# Nanobody mutations at the surface of an anti-sigma factor antagonist

A binder to this site on a Catellatospora anti-sigma factor antagonist had to cover nonpolar helical side chains while accommodating the charged and polar groups around them. All structures and effects described here came from computation, and none was measured.

Target: MSDSLAQVIVAEDRGRPVLRINGEVDMSNVDEVDEQLRSAAADTPSVLLDLTELGFLDSQGLRMIQRLADDNREKGKAMVVIAPESSVVGSLLALTGMDKTVDVRQALPD

Starting nanobody: QVQLQESGGGLVQAGGSLTLSCAVSGLTSSNYLMGWFRQAPGKEREFVAAIRWSDGKTYYTDSVKGRFTISRDNAKNTVFLQMNSLKPEDTAVYYCAAIELDYDDDEPIPDFRYYWGQGTQVTVSS

The predicted pose of the binder on its target:
Amino acid sequence: MSDSLAQVIVAEDRGRPVLRINGEVDMSNVDEVDEQLRSAAADTPSVLLDLTELGFLDSQGLRMIQRLADDNREKGKAMVVIAPESSVVGSLLALTGMDKTVDVRQALPD
Amino acid sequence: QVQLQESGGGLVQAGGSLTLSCAVSGLTSSNYLMGWFRQAPGKEREFVAAIRWSDGKTYYTDSVKGRFTISRDNAKNTVFLQMNSLKPEDTAVYYCAAIELDYDDDEPIPDFRYYWGQGTQVTVSS
Repeated sequence: MSDSLAQVIVAEDRGRPVLRINGEVDMSNVDEVDEQLRSAAADTPSVLLDLTELGFLDSQGLRMIQRLADDNREKGKAMVVIAPESSVVGSLLALTGMDKTVDVRQALPD
Repeated sequence: QVQLQESGGGLVQAGGSLTLSCAVSGLTSSNYLMGWFRQAPGKEREFVAAIRWSDGKTYYTDSVKGRFTISRDNAKNTVFLQMNSLKPEDTAVYYCAAIELDYDDDEPIPDFRYYWGQGTQVTVSS
């Protein structure tokens, strides 16, 4: 049931792996999404997390992203979140102030 | 129980103006944001504008800056969206939204709840 709300997809952008989440993340599936993200990122040199197609994210989902960012920071591993401000999720990140502690951008970096 | 009541939608010619309003009741905190999202047919819902109730700070998506103005009436717990210089691309169902923030002293990210209005249709003819 929880898996049907979100998919973690490993995509590629100009030779770089991009972790994309589609669907919805809430407390019913957040732990599984977290595990999938960490597993997919285990061997990457950095984390590009694309939330452009994510339709919903609750406070548990925000905490998951913050913890992932904190953990990567401790390892010296760069993490960038892509979330346009025009999207529901991107507007939420800006309105809650998460972009002050996590590198959030409007589009995939060059 | 939180209630959001929208009004002001309608049909307007390109270049025209509309004012949307949304009254909120039932919030238990003064720490909230009120705003507007919109959804055009076949597209995902997108952020338009928001106002933080505590200090009146406003936020706008790039495509509406300079054309739309969000404002509030604290006494009536009502938010307004003045939409000027309307374009056919602004055609959508506009949803009032409230985001109630509950900061725990030791939490870096607040608990929050979304509340959505029923939506009001804005149609801009060319």

Residues are numbered sequentially along each chain, without an antibody numbering scheme. All mutations were in the binder, and each mutant was made from and compared with the baseline, the best design up to that point. In the starting model, CDR3 lay against target F56 to Q66 and L92, the framework met target S86, V88 and S91, and CDR1 and CDR2 covered target L95.

## 1. P110I

P110 in CDR3 grazed target S59 and R63. The predicted effect of P110I on binding was unfavorable. No reliable pose emerged, perhaps because proline's ring had helped to shape the loop.

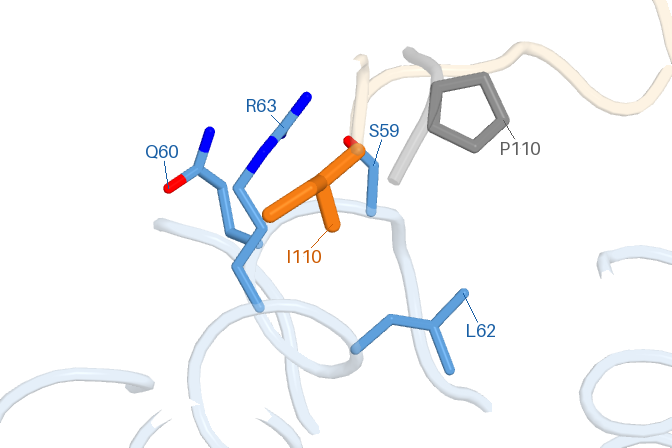
P110I overlaid on the baseline pose near target S59 and R63, with the old side chain gray, the new one orange and target residues blue. Each close-up shows one of several predicted models, with close polar atoms joined by dashes; only those that persist from model to model count as bonds in the text.

## 2. I109L/F112H/Y114W

In CDR3, I109 lay against target L62, R63 and Q66, and F112 against target D58, S59, L62 and L92. Y114 touched target F56 and L92 and hydrogen-bonded to the L57 backbone. Introducing I109L/F112H/Y114W lowered predicted binding. The complex could not be modelled with confidence, and no single mutation could be blamed.

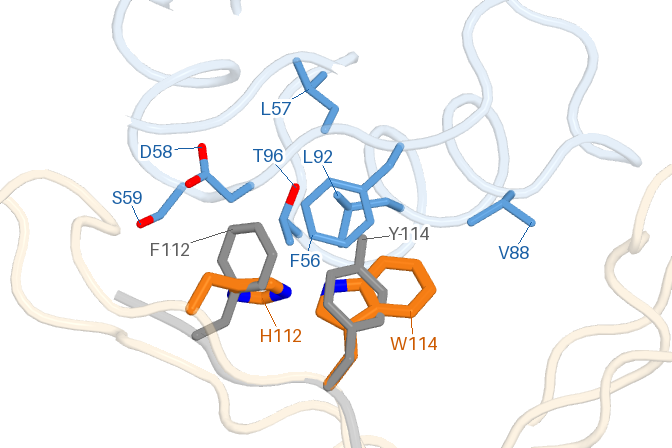
F112H and Y114W overlaid on the baseline pose near target F56, S59 and L92.

## 3. F112L

F112 spanned target D58, S59, L62 and L92. F112L showed essentially no change in computed affinity and was not kept. Leucine retained the D58, L62 and L92 contacts and formed a backbone hydrogen bond to S59. The pose shifted, trading binder F47's backbone bond with target S86 for contacts that included a salt bridge from binder K57 to target E85. An aromatic ring thus seemed dispensable.

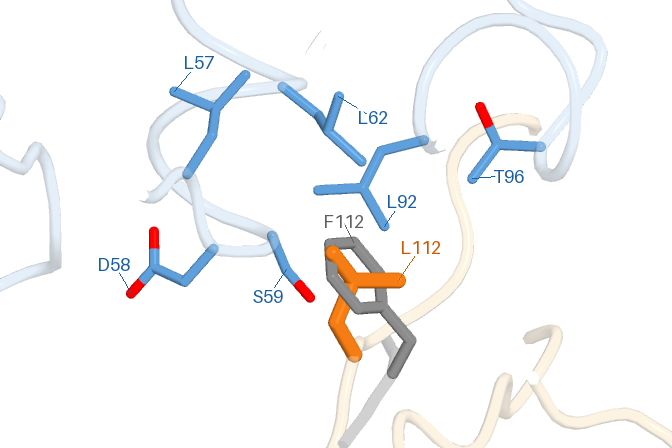
F112L near target D58, S59, L62 and L92.

## 4. I109Q

Besides touching target L62, R63 and Q66, I109 made a backbone hydrogen bond to R63. With I109Q, the binder ranked below the baseline in predicted binding. Its placement was uncertain, and a polar amide may have been a poor partner for L62.

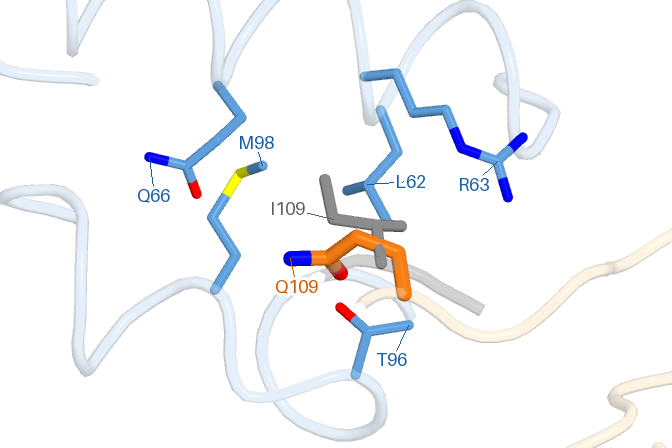
I109Q near target L62, R63 and Q66.

## 5. P110D

P110 sat at the edge of target S59 and R63. The predicted effect of P110D was weaker binding. No dependable pose was found, despite the opposite charge on R63. The failure of both isoleucine and aspartate suggested a need for proline's backbone constraint.

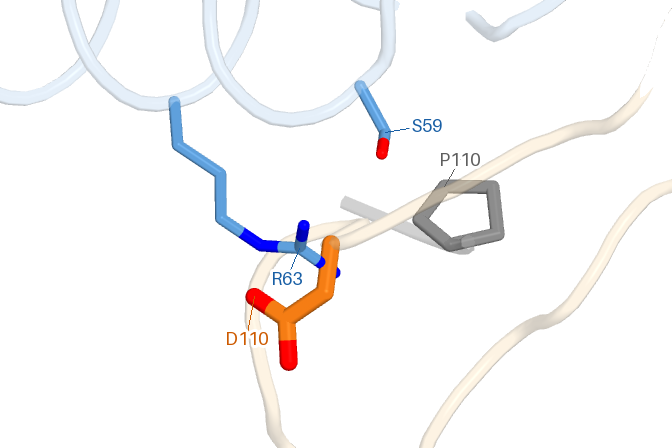
P110D overlaid on the baseline pose near target S59 and R63.

## 6. I99V

I99 in CDR3 only just reached target L95. Predicted binding was diminished by I99V, and the model gave no trustworthy pose. Even one carbon seemed to matter to the fit, although so light a contact did not explain the loss.

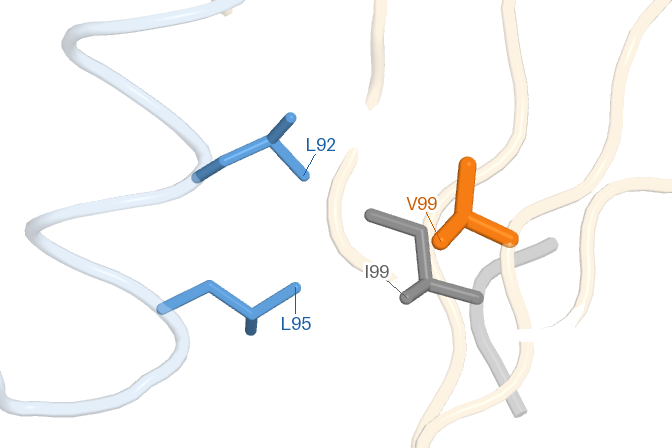
I99V near target L92 and L95.

## 7. F112K

F112 covered target L62 and L92 alongside D58 and S59. The computed effect of F112K was unfavorable, with no well-defined complex. Placing a charge against two leucines probably cost more than target D58 could repay.

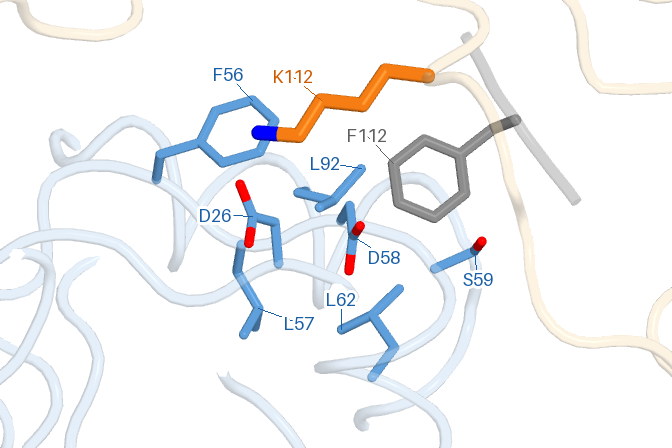
F112K overlaid on the baseline pose near target D58, L62 and L92.

## 8. Y114M

Y114 rested on target F56 and L92 and hydrogen-bonded to the L57 backbone. Introducing Y114M greatly raised predicted binding, and this mutant became the baseline.

Methionine only brushed L92, so its own contacts did not account for the gain. Elsewhere, binder P110 and F112 reached target T96, binder I109 stopped packing on target R63, and binder E44 no longer sat near the like-charged target E53. A slimmer, flexible side chain may have let the binder settle more favorably.

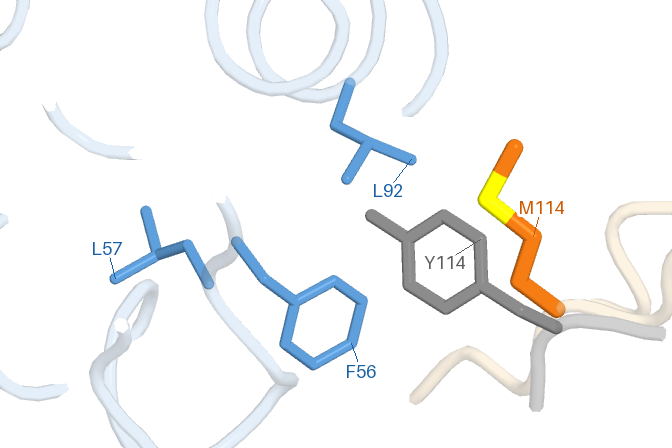
Y114M near target F56, L57 and L92.

## 9. F112M

F112 now touched target D58, S59, L62, L92 and T96, with a backbone hydrogen bond to S59. F112M showed a loss in computed affinity. Methionine kept only D58, L62 and L92, and binder P110 also left T96. The unbranched chain probably filled the space less well than phenylalanine or leucine.

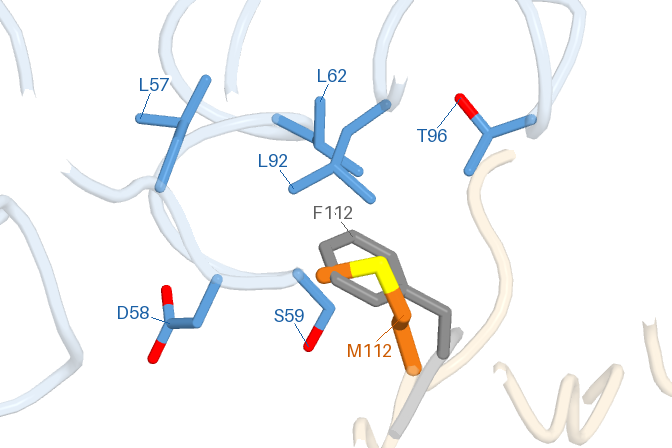
F112M near target D58, L62, L92 and T96.

## 10. I99F

I99 lightly touched target L92 and L95. With I99F, the binder was predicted to rank below the baseline. The ring pressed on both leucines and binder F37 reached target S91, so added contact did not ensure a better outcome. The ring's shape may have suited the loop poorly.

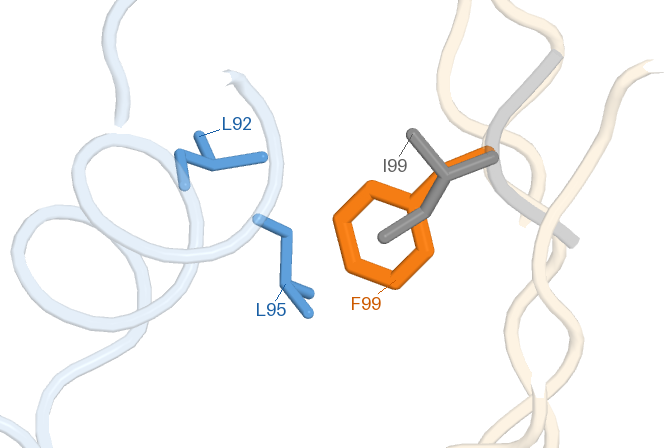
I99F near target L92 and L95.

## 11. L33Y/D111E/F112L

L33 in CDR1 skimmed target L95, D111 formed a salt bridge with target R63, and F112 lay among target D58, S59, L62, L92 and T96. L33Y/D111E/F112L was predicted to make binding neither stronger nor weaker, and was not kept.

Y33 packed on L95 and hydrogen-bonded to its backbone, while E111 kept the salt bridge and added a hydrogen bond to S59. L112 touched only S59, so gains and losses may have cancelled.

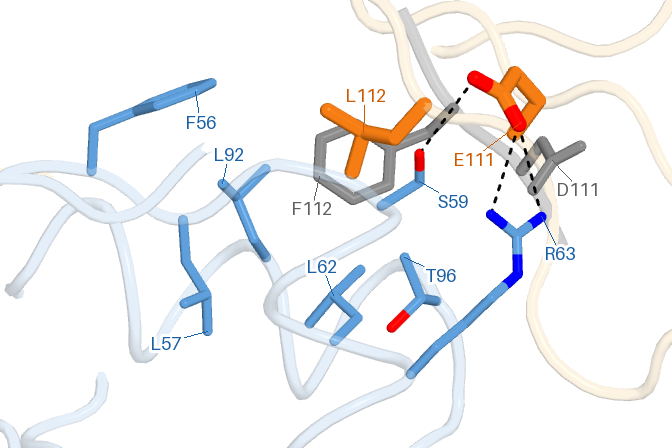
D111E and F112L near target S59, L62 and R63.

## 12. I99W

I99 bordered target L92 and L95. Predicted binding was sharply diminished by I99W, and tryptophan packed on L95 alone. Valine, phenylalanine and tryptophan had all fared worse than isoleucine, suggesting a narrow tolerance of size and shape.

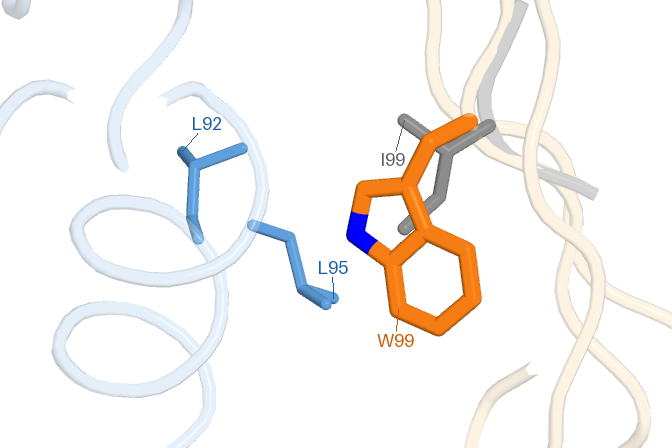
I99W near target L92 and L95.

## 13. F112T

F112 bridged target D58 and S59 to L62, L92 and T96. The predicted effect of F112T was unfavorable. Threonine retained only L62, and binder E44 again approached target E53. This small, polar side chain probably left too much of the patch uncovered.

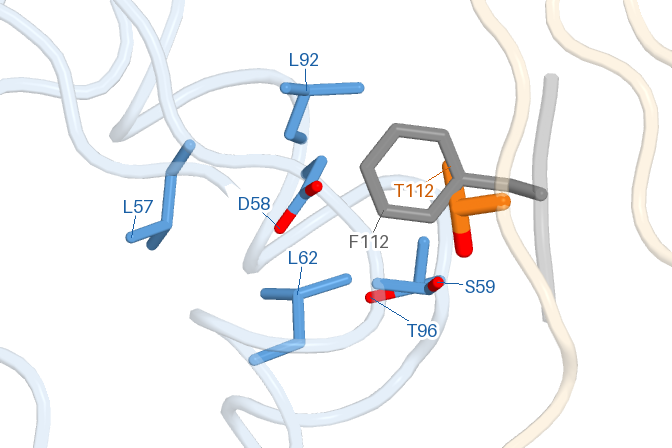
F112T near target L62, L92 and T96.

## 14. Y59N/E107R/F112H

Y59 in CDR2 covered target L95, E107 in CDR3 paired with target R63, and F112 occupied the patch around target L62 and L92. Introducing Y59N/E107R/F112H greatly lowered predicted binding and left no credible pose. Charge repulsion from R63 and more polar side chains against the leucines were plausible causes, but could not be separated.

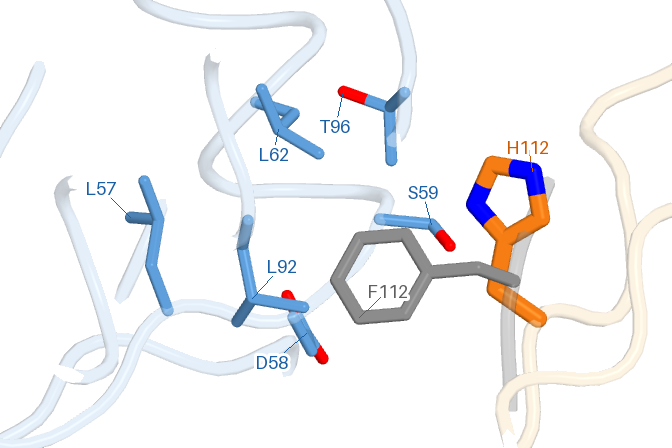
F112H overlaid on the baseline pose near target S59, L62 and L92.

## 15. I99F/P108Q/I109S

I99 grazed target L92 and L95, and P108 had no persistent target contact. I109 lay against target L62, Q66 and M98, with a backbone hydrogen bond to R63. I99F/P108Q/I109S showed a large loss in computed affinity, and the pose was unresolved. I99F alone had cost less, so lost loop rigidity or nonpolar packing may have added to the damage.

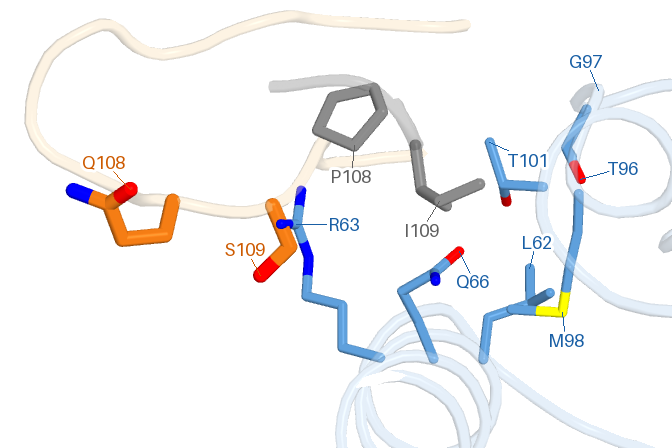
P108Q and I109S overlaid on the baseline pose near target L62, Q66 and M98.

## 16. F112P

F112 combined packing around target L62 and L92 with a backbone hydrogen bond to target S59. With F112P, the binder ranked below the baseline in modelled binding. Proline merely brushed target F56, and binder I109 lost its bond to target R63 and its contact with M98. Proline lacks a backbone NH and may have distorted this stretch of CDR3.

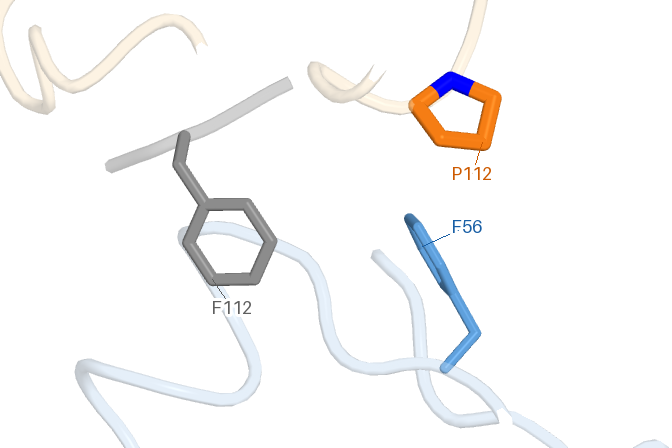
F112P near target F56, with the old binder overlaid on the new pose.

## 17. I109V

I109 touched target L62, Q66 and M98 and made a backbone hydrogen bond to R63. The predicted effect of I109V was stronger binding, and it was carried into the baseline. Valine kept that bond and the L62 and Q66 contacts, and packed on R63 instead of M98. Nonpolar and β-branched like isoleucine, but shorter, it may have fitted more closely against the helix.

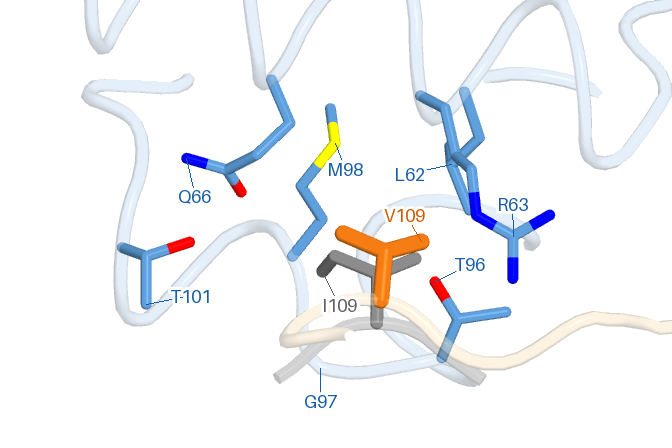
I109V near target L62, R63, Q66 and M98.

## 18. Y32V/L33R/D105P

L33 made marginal contact with target L95, while Y32 in CDR1 and D105 in CDR3 had no lasting target contacts. Predicted binding was enhanced by Y32V/L33R/D105P, and all three mutations joined the baseline.

R33 lay along L95 and hydrogen-bonded to its backbone, whereas V32 and P105 stayed off the target. Binder I99 packed on L95, binder F37 reached target S91, and binder D62 gained a backbone hydrogen bond to target E85. Y33 had made the same contacts as R33 in a mutant with no net gain, so arginine could not be credited alone.

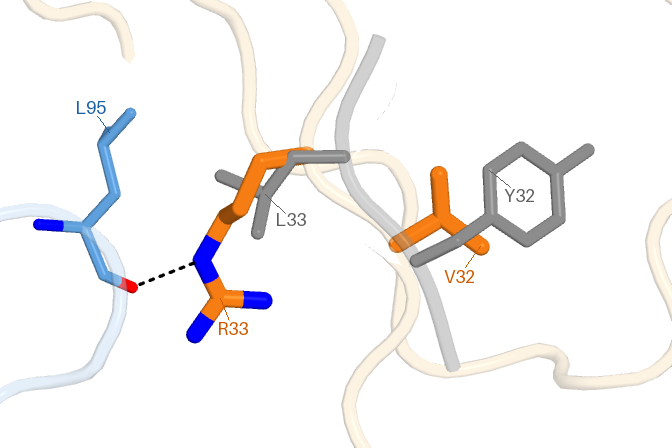
Y32V and L33R, with target L95.

## 19. Y103F

Y103 in CDR3 just touched target T96. The computed effect of Y103F was essentially null, and the baseline was retained. Phenylalanine made no stable target contact, suggesting that neither the hydroxyl nor the T96 contact mattered much.

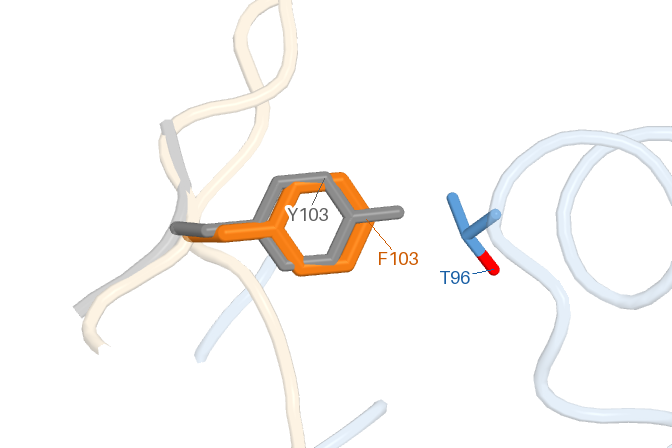
Y103F near target T96.

## Final design and requirements of the site

The best design carried Y32V/L33R/D105P/I109V/Y114M. It had a confidently modelled interface and was predicted to bind far better than the starting nanobody.

Final nanobody: QVQLQESGGGLVQAGGSLTLSCAVSGLTSSNVRMGWFRQAPGKEREFVAAIRWSDGKTYYTDSVKGRFTISRDNAKNTVFLQMNSLKPEDTAVYYCAAIELDYDPDEPVPDFRMYWGQGTQVTVSS

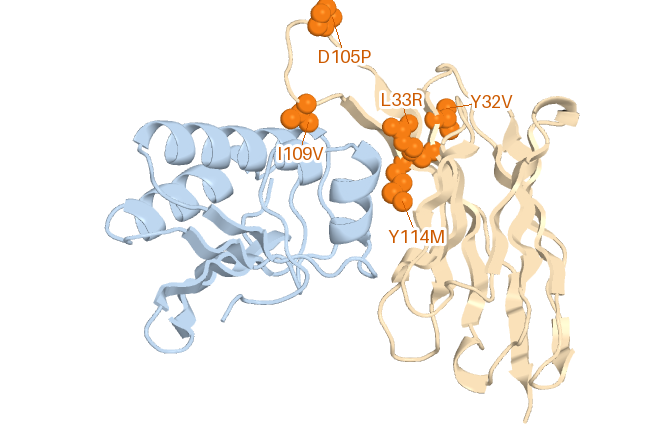
The final complex, with the target pale blue, the binder pale orange and side chains that differ from the start as orange spheres.

The predictions favored nonpolar side chains of well-matched size over target L62, L92, L95 and M98. In the binder, that meant valine at 109, isoleucine at 99 and phenylalanine at 112, where leucine was tolerated. They also favored keeping P110 and placing methionine rather than tyrosine at 114, the largest single gain.

Around this core, the preferred model paired acidic binder E107 and D111 with target R63, and used backbone hydrogen bonds from binder V109, F112 and F47 to target R63, S59 and S86. Binder R33, A50 and Y59 enclosed target L95, while framework F37 and R45 covered target V88. These contacts were not tested individually.

The predictions argued against aromatic bulk or a shorter side chain at binder position 99, glutamine at 109, replacement of P110, and charged, small polar, unbranched or proline residues at 112.